The target is a bacterial serine acetyltransferase, and the binder is an 82-residue helical minibinder.

Target sequence: MLEHYGLGVVIHPNVTIGNNVRIYQHVTVAVRSAIGSPHRIYIGNNVLIGAGAVIVSPENQGLSIGDNVKIGANAVVTKDVPSDTTVVGVPAIPIARTTSI

Starting binder: SPEMQAILDAAYKYVQTMSESDFLFLLNILASRVRRTKENPEDFSEEDVEQRKAYLRAFLDWWRDKYGEDPPGFSEKEALLN

Computed backbone of the complex, before any changes:
């Protein structure tokens, strides 16, 4: 399932991961659900998850990461990330066009 | 920095929309992220450690601002910033 992973990676069993997904060290993917809940986190294809990143679903919800997504190091993702998007920060937000340095 | 401030402004806005339960869960994750740097110091740069502490401190302050009281486990979480 995982194409690349490092030390300290923790992934909840209710996570579905596509092909060609790269997961760096100390990444956590956590599904928040009540006992018996069907909620899952879906991670698509060609996704890069930077070191220290956390992906966590909201309570009583699932969460989807699209195809060709890049998640920055130490980012905390708490909402769906559309395909072809790079997100950074806490909470993770898409990188906008740079307006200044 | 302007970039860090923009990130913090977006985070503050986002936190205002979270349920108390979701906010507490995120706080516990942020605390755990700082705790891991203490347990595994060789795995994290000084910059990485300080960034993690900055997020934890900010979110603790925002919880107190939003709810007018300390979050569960405040003393333990605050000690991590030491």
């Amino acid at each position: 399932m995982l194409e690349h992973y490092g030390l300290g990676v923790v992934i909840h069993p209710n996570v579905t991961i596509g092909n060609n997904v790269r997961i760096y060290q100390h990444v956590t993917v956590a599904v928040r659900s009540a006992i018996g809940s069907p909620h899952r986190i879906y991670i698509g294809n060609n996704v890069l998850i930077g070191a220290g990143a956390v992906i966590v679903s909201p309570e009583n919800q699932g969460l989807s990461i699209g195809d060709n997504v890049k998640i920055g190091a130490n980012a905390v993702v708490t909402k769906d990330v559309p395909s072809d998007t790079t997100v950074v920060g806490v909470p993770a937000i898409p990188i906008a066009r740079t307006t200044s340095i | 920095s302007p970039e860090m401030q923009a990130i913090l402004d977006a985070a503050y806005k986002y936190v205002q929309t979270m349920s108390e339960s979701d906010f507490l869960f995120l706080l516990n994750i942020l605390a755990s992220r700082v705790r891991r740097t203490k347990e595994n110091p060789e795995d994290f740069s000084e910059e990485d450690v300080e960034q993690r502490k900055a997020y934890l401190r900010a979110f603790l302050d925002w919880w107190r601002d939003k709810y007018g009281e300390d979050p569960p486990g405040f003393s333990e979480k605050e000690a991590l910033l030491n």

The target's site combines strands carrying T28, V54 and V56 with loops carrying V76, V88, V90, P91 and I93. Its polar side chains include H26, R32, E59, N74 and K79. Every structure here is a model, and every effect on binding is judged from the predicted interface rather than measured. Each trial makes substitutions in the parent, the best binder so far.

## Trial 1: S21K and F59H

Binder S21, in helix 2, hydrogen-bonds to target R32 and E59, while binder F59, in helix 3, rests on target V90. Together the substitutions are predicted to boost binding greatly, and this variant becomes the parent.

Binder K21 only grazes those partners, but H59 keeps the packing and adds a hydrogen bond to the target's V90 backbone. Binder A10, V15 and L26 also gain nonpolar contacts, although the grip on target H26 is lost. Histidine plausibly suits a spot offering both a greasy side chain and exposed backbone, but neither substitution is tested alone.

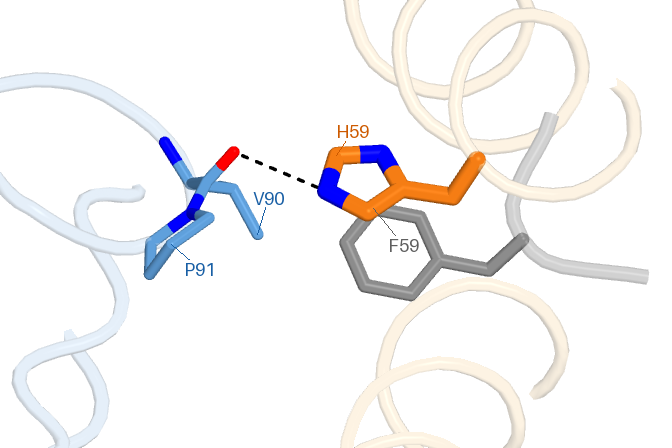
F59H beside target V90 and P91, with the old side chain gray, the new one orange and target residues blue. Here and below, any dashes link polar atoms that lie close in one sampled model; the text goes by what most predictions agree on, which may be fewer bonds.

## Trial 2: R33W

Binder R33, in helix 2, hydrogen-bonds to the backbone of target G52, N74 and A75. The predicted effect of tryptophan is strongly negative.

It keeps only the G52 bond and leans on target N74 and V90, while binder D22 loses its salt bridge to target R32. The rigid ring may fit poorly where a flexible chain lay.

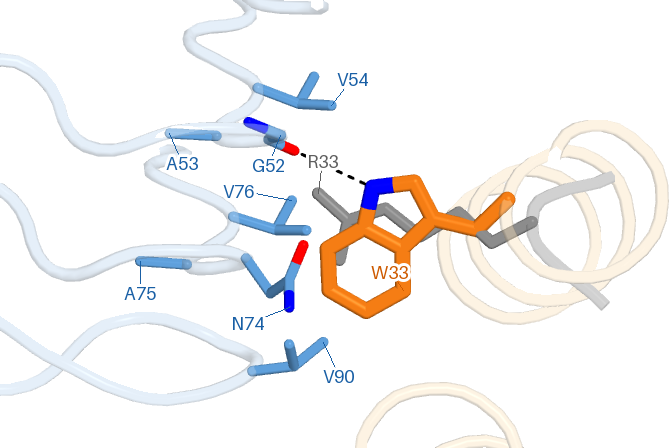
R33W among target G52, V54, N74, A75, V76 and V90.

## Trial 3: I7M, A11D and Y55I

In helix 1, binder I7 lies against target V88, I93 and I95, and A11 skims target V90, P91 and I93. Binder Y55, in helix 3, covers target G89 and V90. The combination is predicted to diminish binding sharply.

No reliable pose emerges. Burying aspartate's charge against a nonpolar loop could be costly, though any of the three may be responsible.

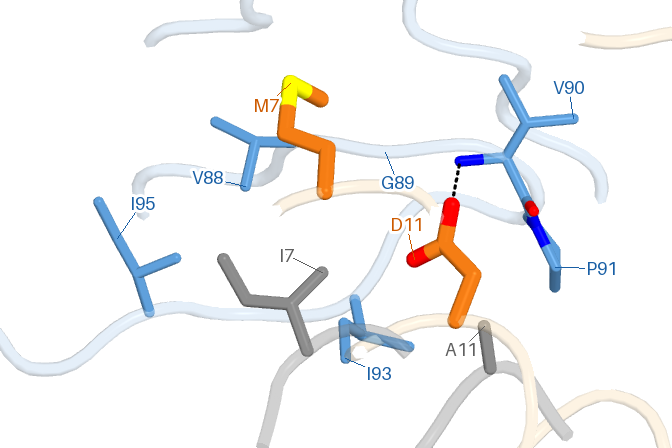
A11D and I7M along target V88, V90, P91, I93 and I95.

## Trial 4: I29A

Binder I29, in helix 2, sits on target V54 and V76. Shortening it is predicted to diminish binding.

Alanine makes no lasting contact with the target, suggesting that this position needs enough hydrocarbon to reach the valines.

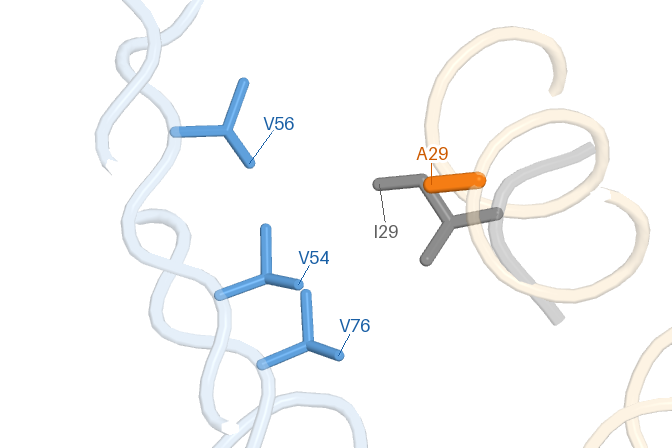
I29A facing target V54, V56 and V76.

## Trial 5: D22Y

Binder D22, in helix 2, forms a salt bridge with target R32, touches P58 and hydrogen-bonds to the E59 backbone, close to that residue's like charge. Tyrosine has a large negative predicted effect.

The complex cannot be modelled confidently. Losing the salt bridge and adding bulk probably outweigh any relief from repulsion.

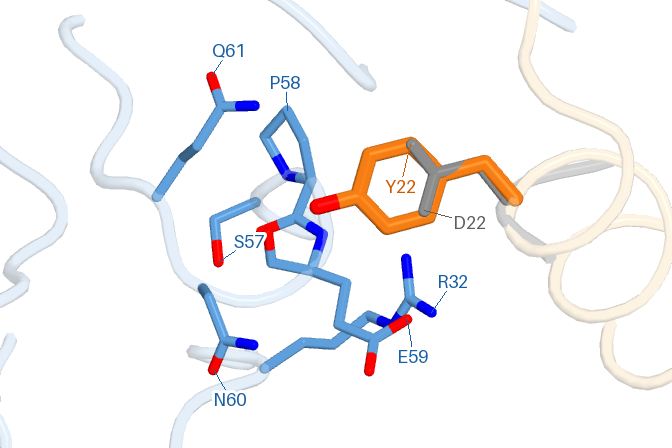
D22Y laid onto the parent's pose, near target R32, P58 and E59.

## Trial 6: V15Q, F25Q and L30F

Binder V15 touches target P91 from helix 1. In helix 2, binder F25 lies across target R32 and V56, and L30 meets target V90. These substitutions are predicted to diminish binding severely.

The binder's placement becomes uncertain. Two nonpolar contacts turn polar and a third grows bulkier, and their costs cannot be separated.

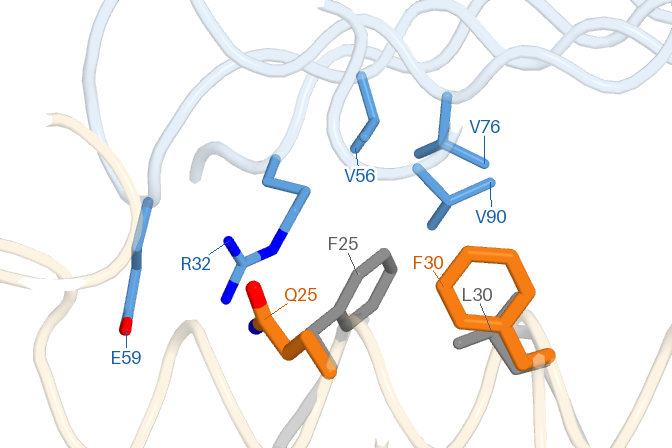
F25Q and L30F laid onto the parent's pose, with target R32, V56, V76 and V90.

## Trial 7: A6V, A10Y and Y55S

Binder A6 has no consistent target contact, A10 meets target I93, and Y55 covers target G89 and V90. The predicted effect is strongly negative.

Binder V6 remains out of contact and Y10 still reaches target I93, but S55 only brushes target V90, which also loses binder L26. Uncovering that valine is a likely contributor.

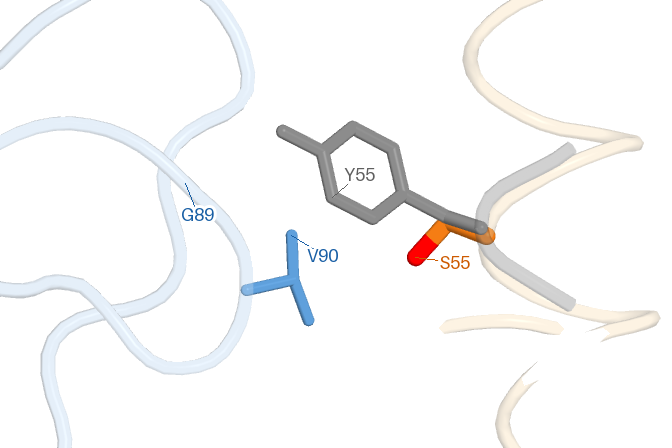
Y55S beside target G89 and V90.

## Trial 8: I7Y and L26A

Binder I7 contacts target V88, I93 and I95, while L26, in helix 2, nestles against target V76, V90 and P91. The pair is predicted to diminish binding markedly.

No dependable pose results. Alanine could leave a cavity among those nonpolar residues, or tyrosine could crowd the loop.

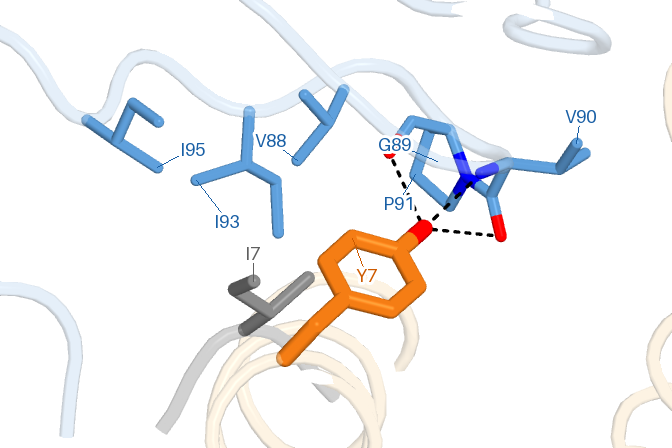
I7Y near target V88, I93 and I95.

## Trial 9: K21I, F25H and Y55L

Binder K21 lightly touches target R32 and E59, F25 rests on target R32 and V56, and Y55 on target G89 and V90. A large negative effect is predicted.

Binder I21 leaves the interface, H25 hydrogen-bonds to target R32 but gives up V56, and L55 keeps only target V90. Binder D22 also loses its salt bridge. Weaker anchoring around target R32 and V56 may explain the decline.

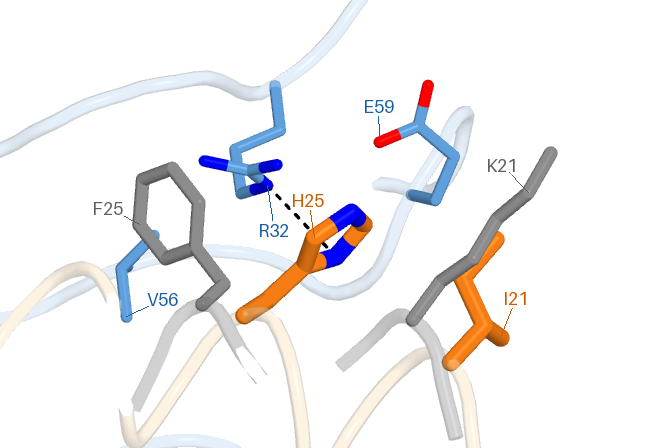
F25H and K21I near target R32, V56 and E59.

## Trial 10: L30W

Binder L30 presses on target V90. Tryptophan here is predicted to diminish binding greatly.

The model finds no convincing arrangement. As this is the only substitution, the likely reading is that the space cannot hold so large a ring.

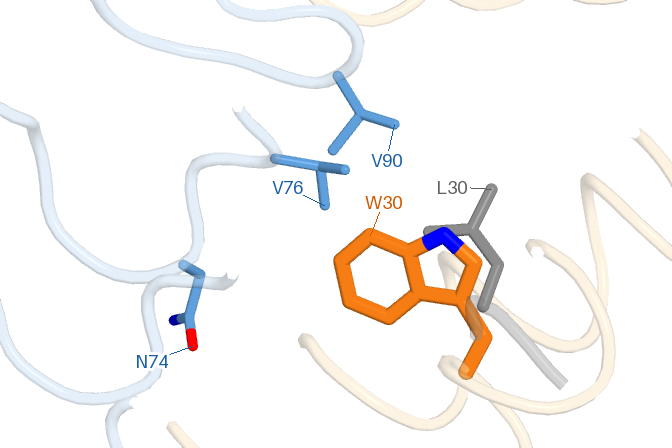
L30W beside target N74, V76 and V90.

## Trial 11: A11Y

Binder A11 makes only glancing contact with target V90, P91 and I93. For tyrosine, the predicted effect is heavily negative.

Again the pose is unresolved. Helix 1 probably passes too close to the loop to admit an aromatic side chain.

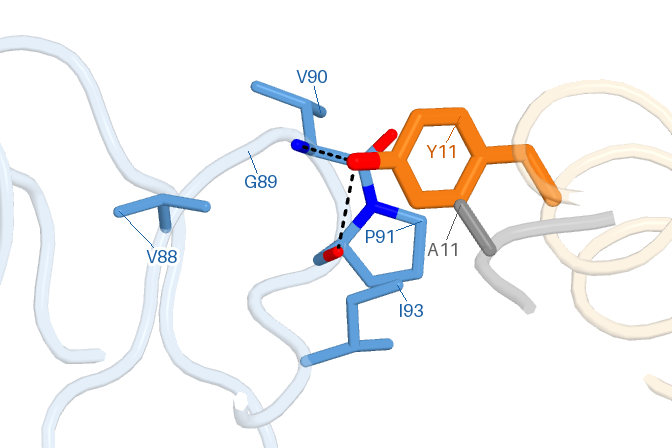
A11Y against target G89, V90, P91 and I93.

## Trial 12: R33M

Binder R33 donates hydrogen bonds to the backbone of target G52, N74 and A75. Methionine is predicted to boost binding, and the variant becomes the parent.

Those bonds give way to packing on target V54, N74 and V76. Binder K21 gains a salt bridge to target E59, and R36 and D43 hydrogen-bond to target T28 and H26, respectively, while a few other contacts lapse. Methionine seems to suit the valines without arginine's charge or tryptophan's rigid bulk.

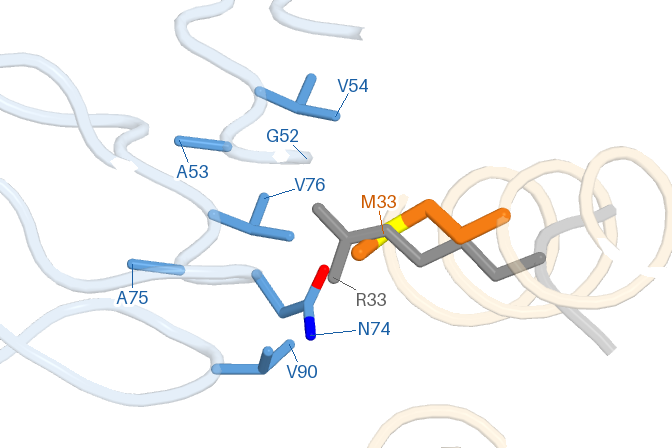
R33M among target G52, V54, N74 and V76.

## Trial 13: L26I and Y55L

Binder L26 contacts target V76 and V90, and Y55 covers target G89 and V90. Predicted binding is essentially unchanged, so the parent stays.

Binder I26 touches its neighbors only faintly, while L55 still packs on target V90. Position 55 apparently does not require a ring, which suggests that the other substitutions mattered more in trial 9.

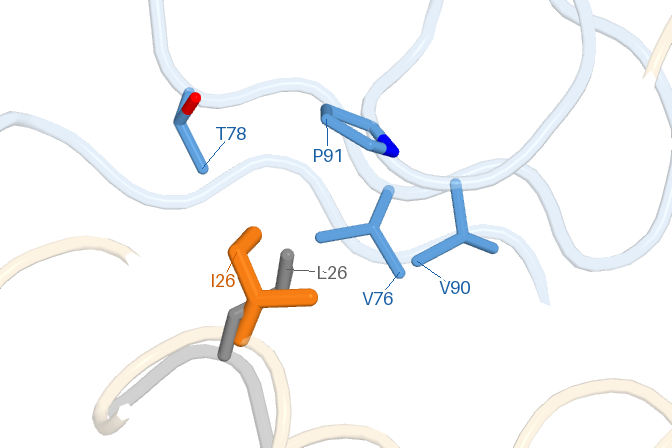
L26I near target V76, T78, V90 and P91.

## Trial 14: A11N, Y14E and D43E

Binder A11 skims the target's V90 loop, Y14 lies on target P91 and I93 from helix 1, and D43, in a binder loop, hydrogen-bonds to target H26. The predicted effect is positive, and all three pass into the new parent.

Binder N11 packs along the loop and hydrogen-bonds to the backbone of target V90 and P91. Binder E14 preserves the packing and adds a salt bridge to target K79, while E43 holds target H26 and reaches L7. Each may contribute. Asparagine is smaller than tyrosine and, unlike aspartate, can donate hydrogen bonds from a neutral side chain, which may explain its fit.

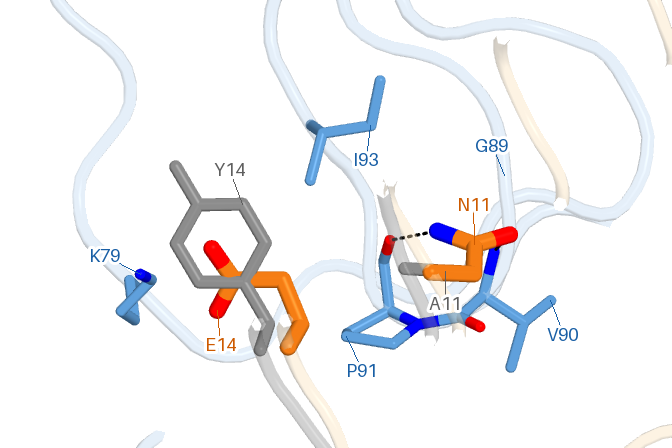
A11N and Y14E with target K79, G89, V90, P91 and I93.

## Trial 15: I7M and L26I

Binder I7 now touches only target V88, and L26 meets target V76, V90 and P91. This pairing is predicted to diminish binding.

Binder M7 retains its contact, but I26 sits loosely and N11 stops packing on target P91. Isoleucine may fill the space less well, although the neutral result of trial 13 leaves its share uncertain.

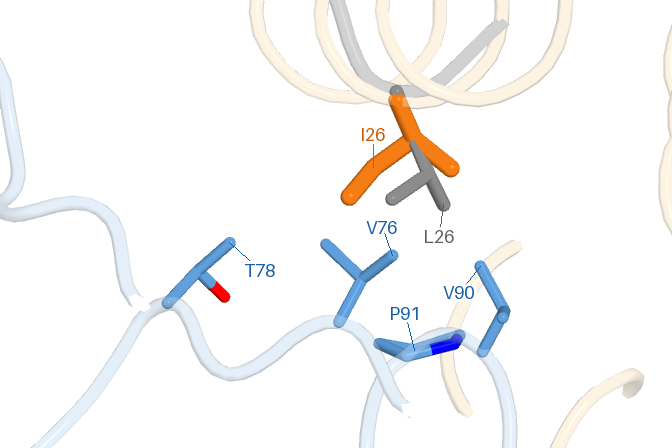
L26I facing target V76, T78, V90 and P91.

## Trial 16: L26K, L30F and Q51Y

Binder L26 and L30 both contact target V90, and Q51, in helix 3, hydrogen-bonds to target N74. The predicted effect is strongly negative.

No trustworthy pose remains. A buried lysine, a crowding phenylalanine or the loss of glutamine's hydrogen bond could each be the cause.

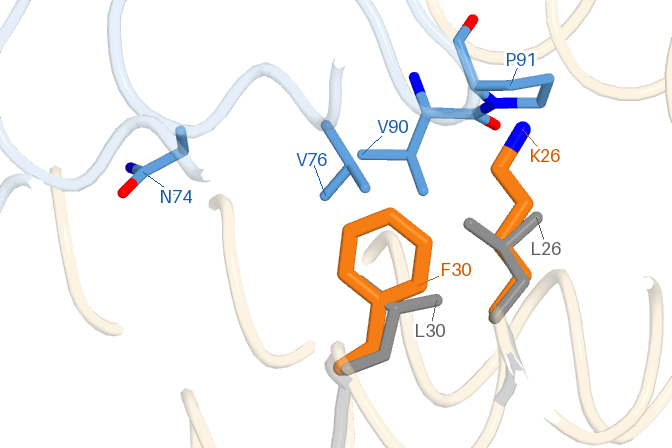
L26K and L30F laid onto the parent's pose, near target N74, V76, V90 and P91.

## What the target wants

The best design comes from trial 14 and carries A11N, Y14E, S21K, R33M, D43E and F59H. Its interface is confidently modelled, and its predicted binding is far better than the start's.

Final binder: SPEMQAILDANYKEVQTMSEKDFLFLLNILASMVRRTKENPEEFSEEDVEQRKAYLRAHLDWWRDKYGEDPPGFSEKEALLN

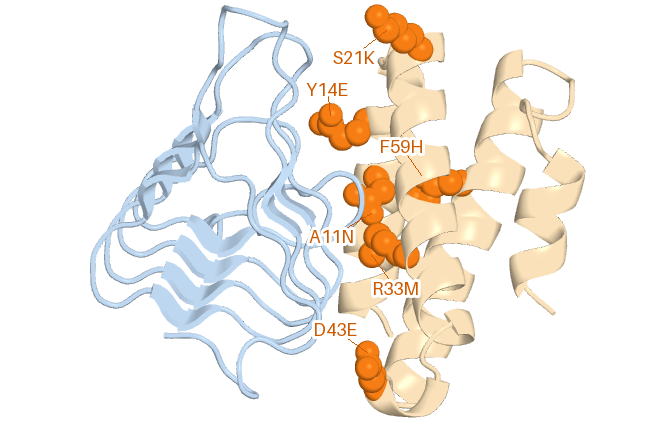
The final complex, with the target pale blue, the binder pale orange and side chains that differ from the start as orange spheres.

The predictions favor a nonpolar center on helix 2, with binder F25, L26, I29, L30 and M33 covering target V54, V56, V76 and V90. The evidence is most direct for a substantial aliphatic side chain at 29, a moderately sized one at 30 and a flexible, uncharged one at 33. Binder I7, A10 and Y55 extend the packing along the target's V88 to I93 loop, where binder N11 and H59 supply backbone hydrogen bonds.

Around this center, the models favor matched polar partners: binder E14 with target K79, K21 with target E59, R36 with target T28, E43 with target H26, and D48, Q51 and R52 with target N74. These roles rest on contacts and combined substitutions.

Single substitutions argue against large aromatics at binder positions 11, 22, 30 and 33, and against alanine at 29. Less certainly, the predictions discourage charge at 11 or 26, polar residues at 25, and very small side chains at 26 or 55.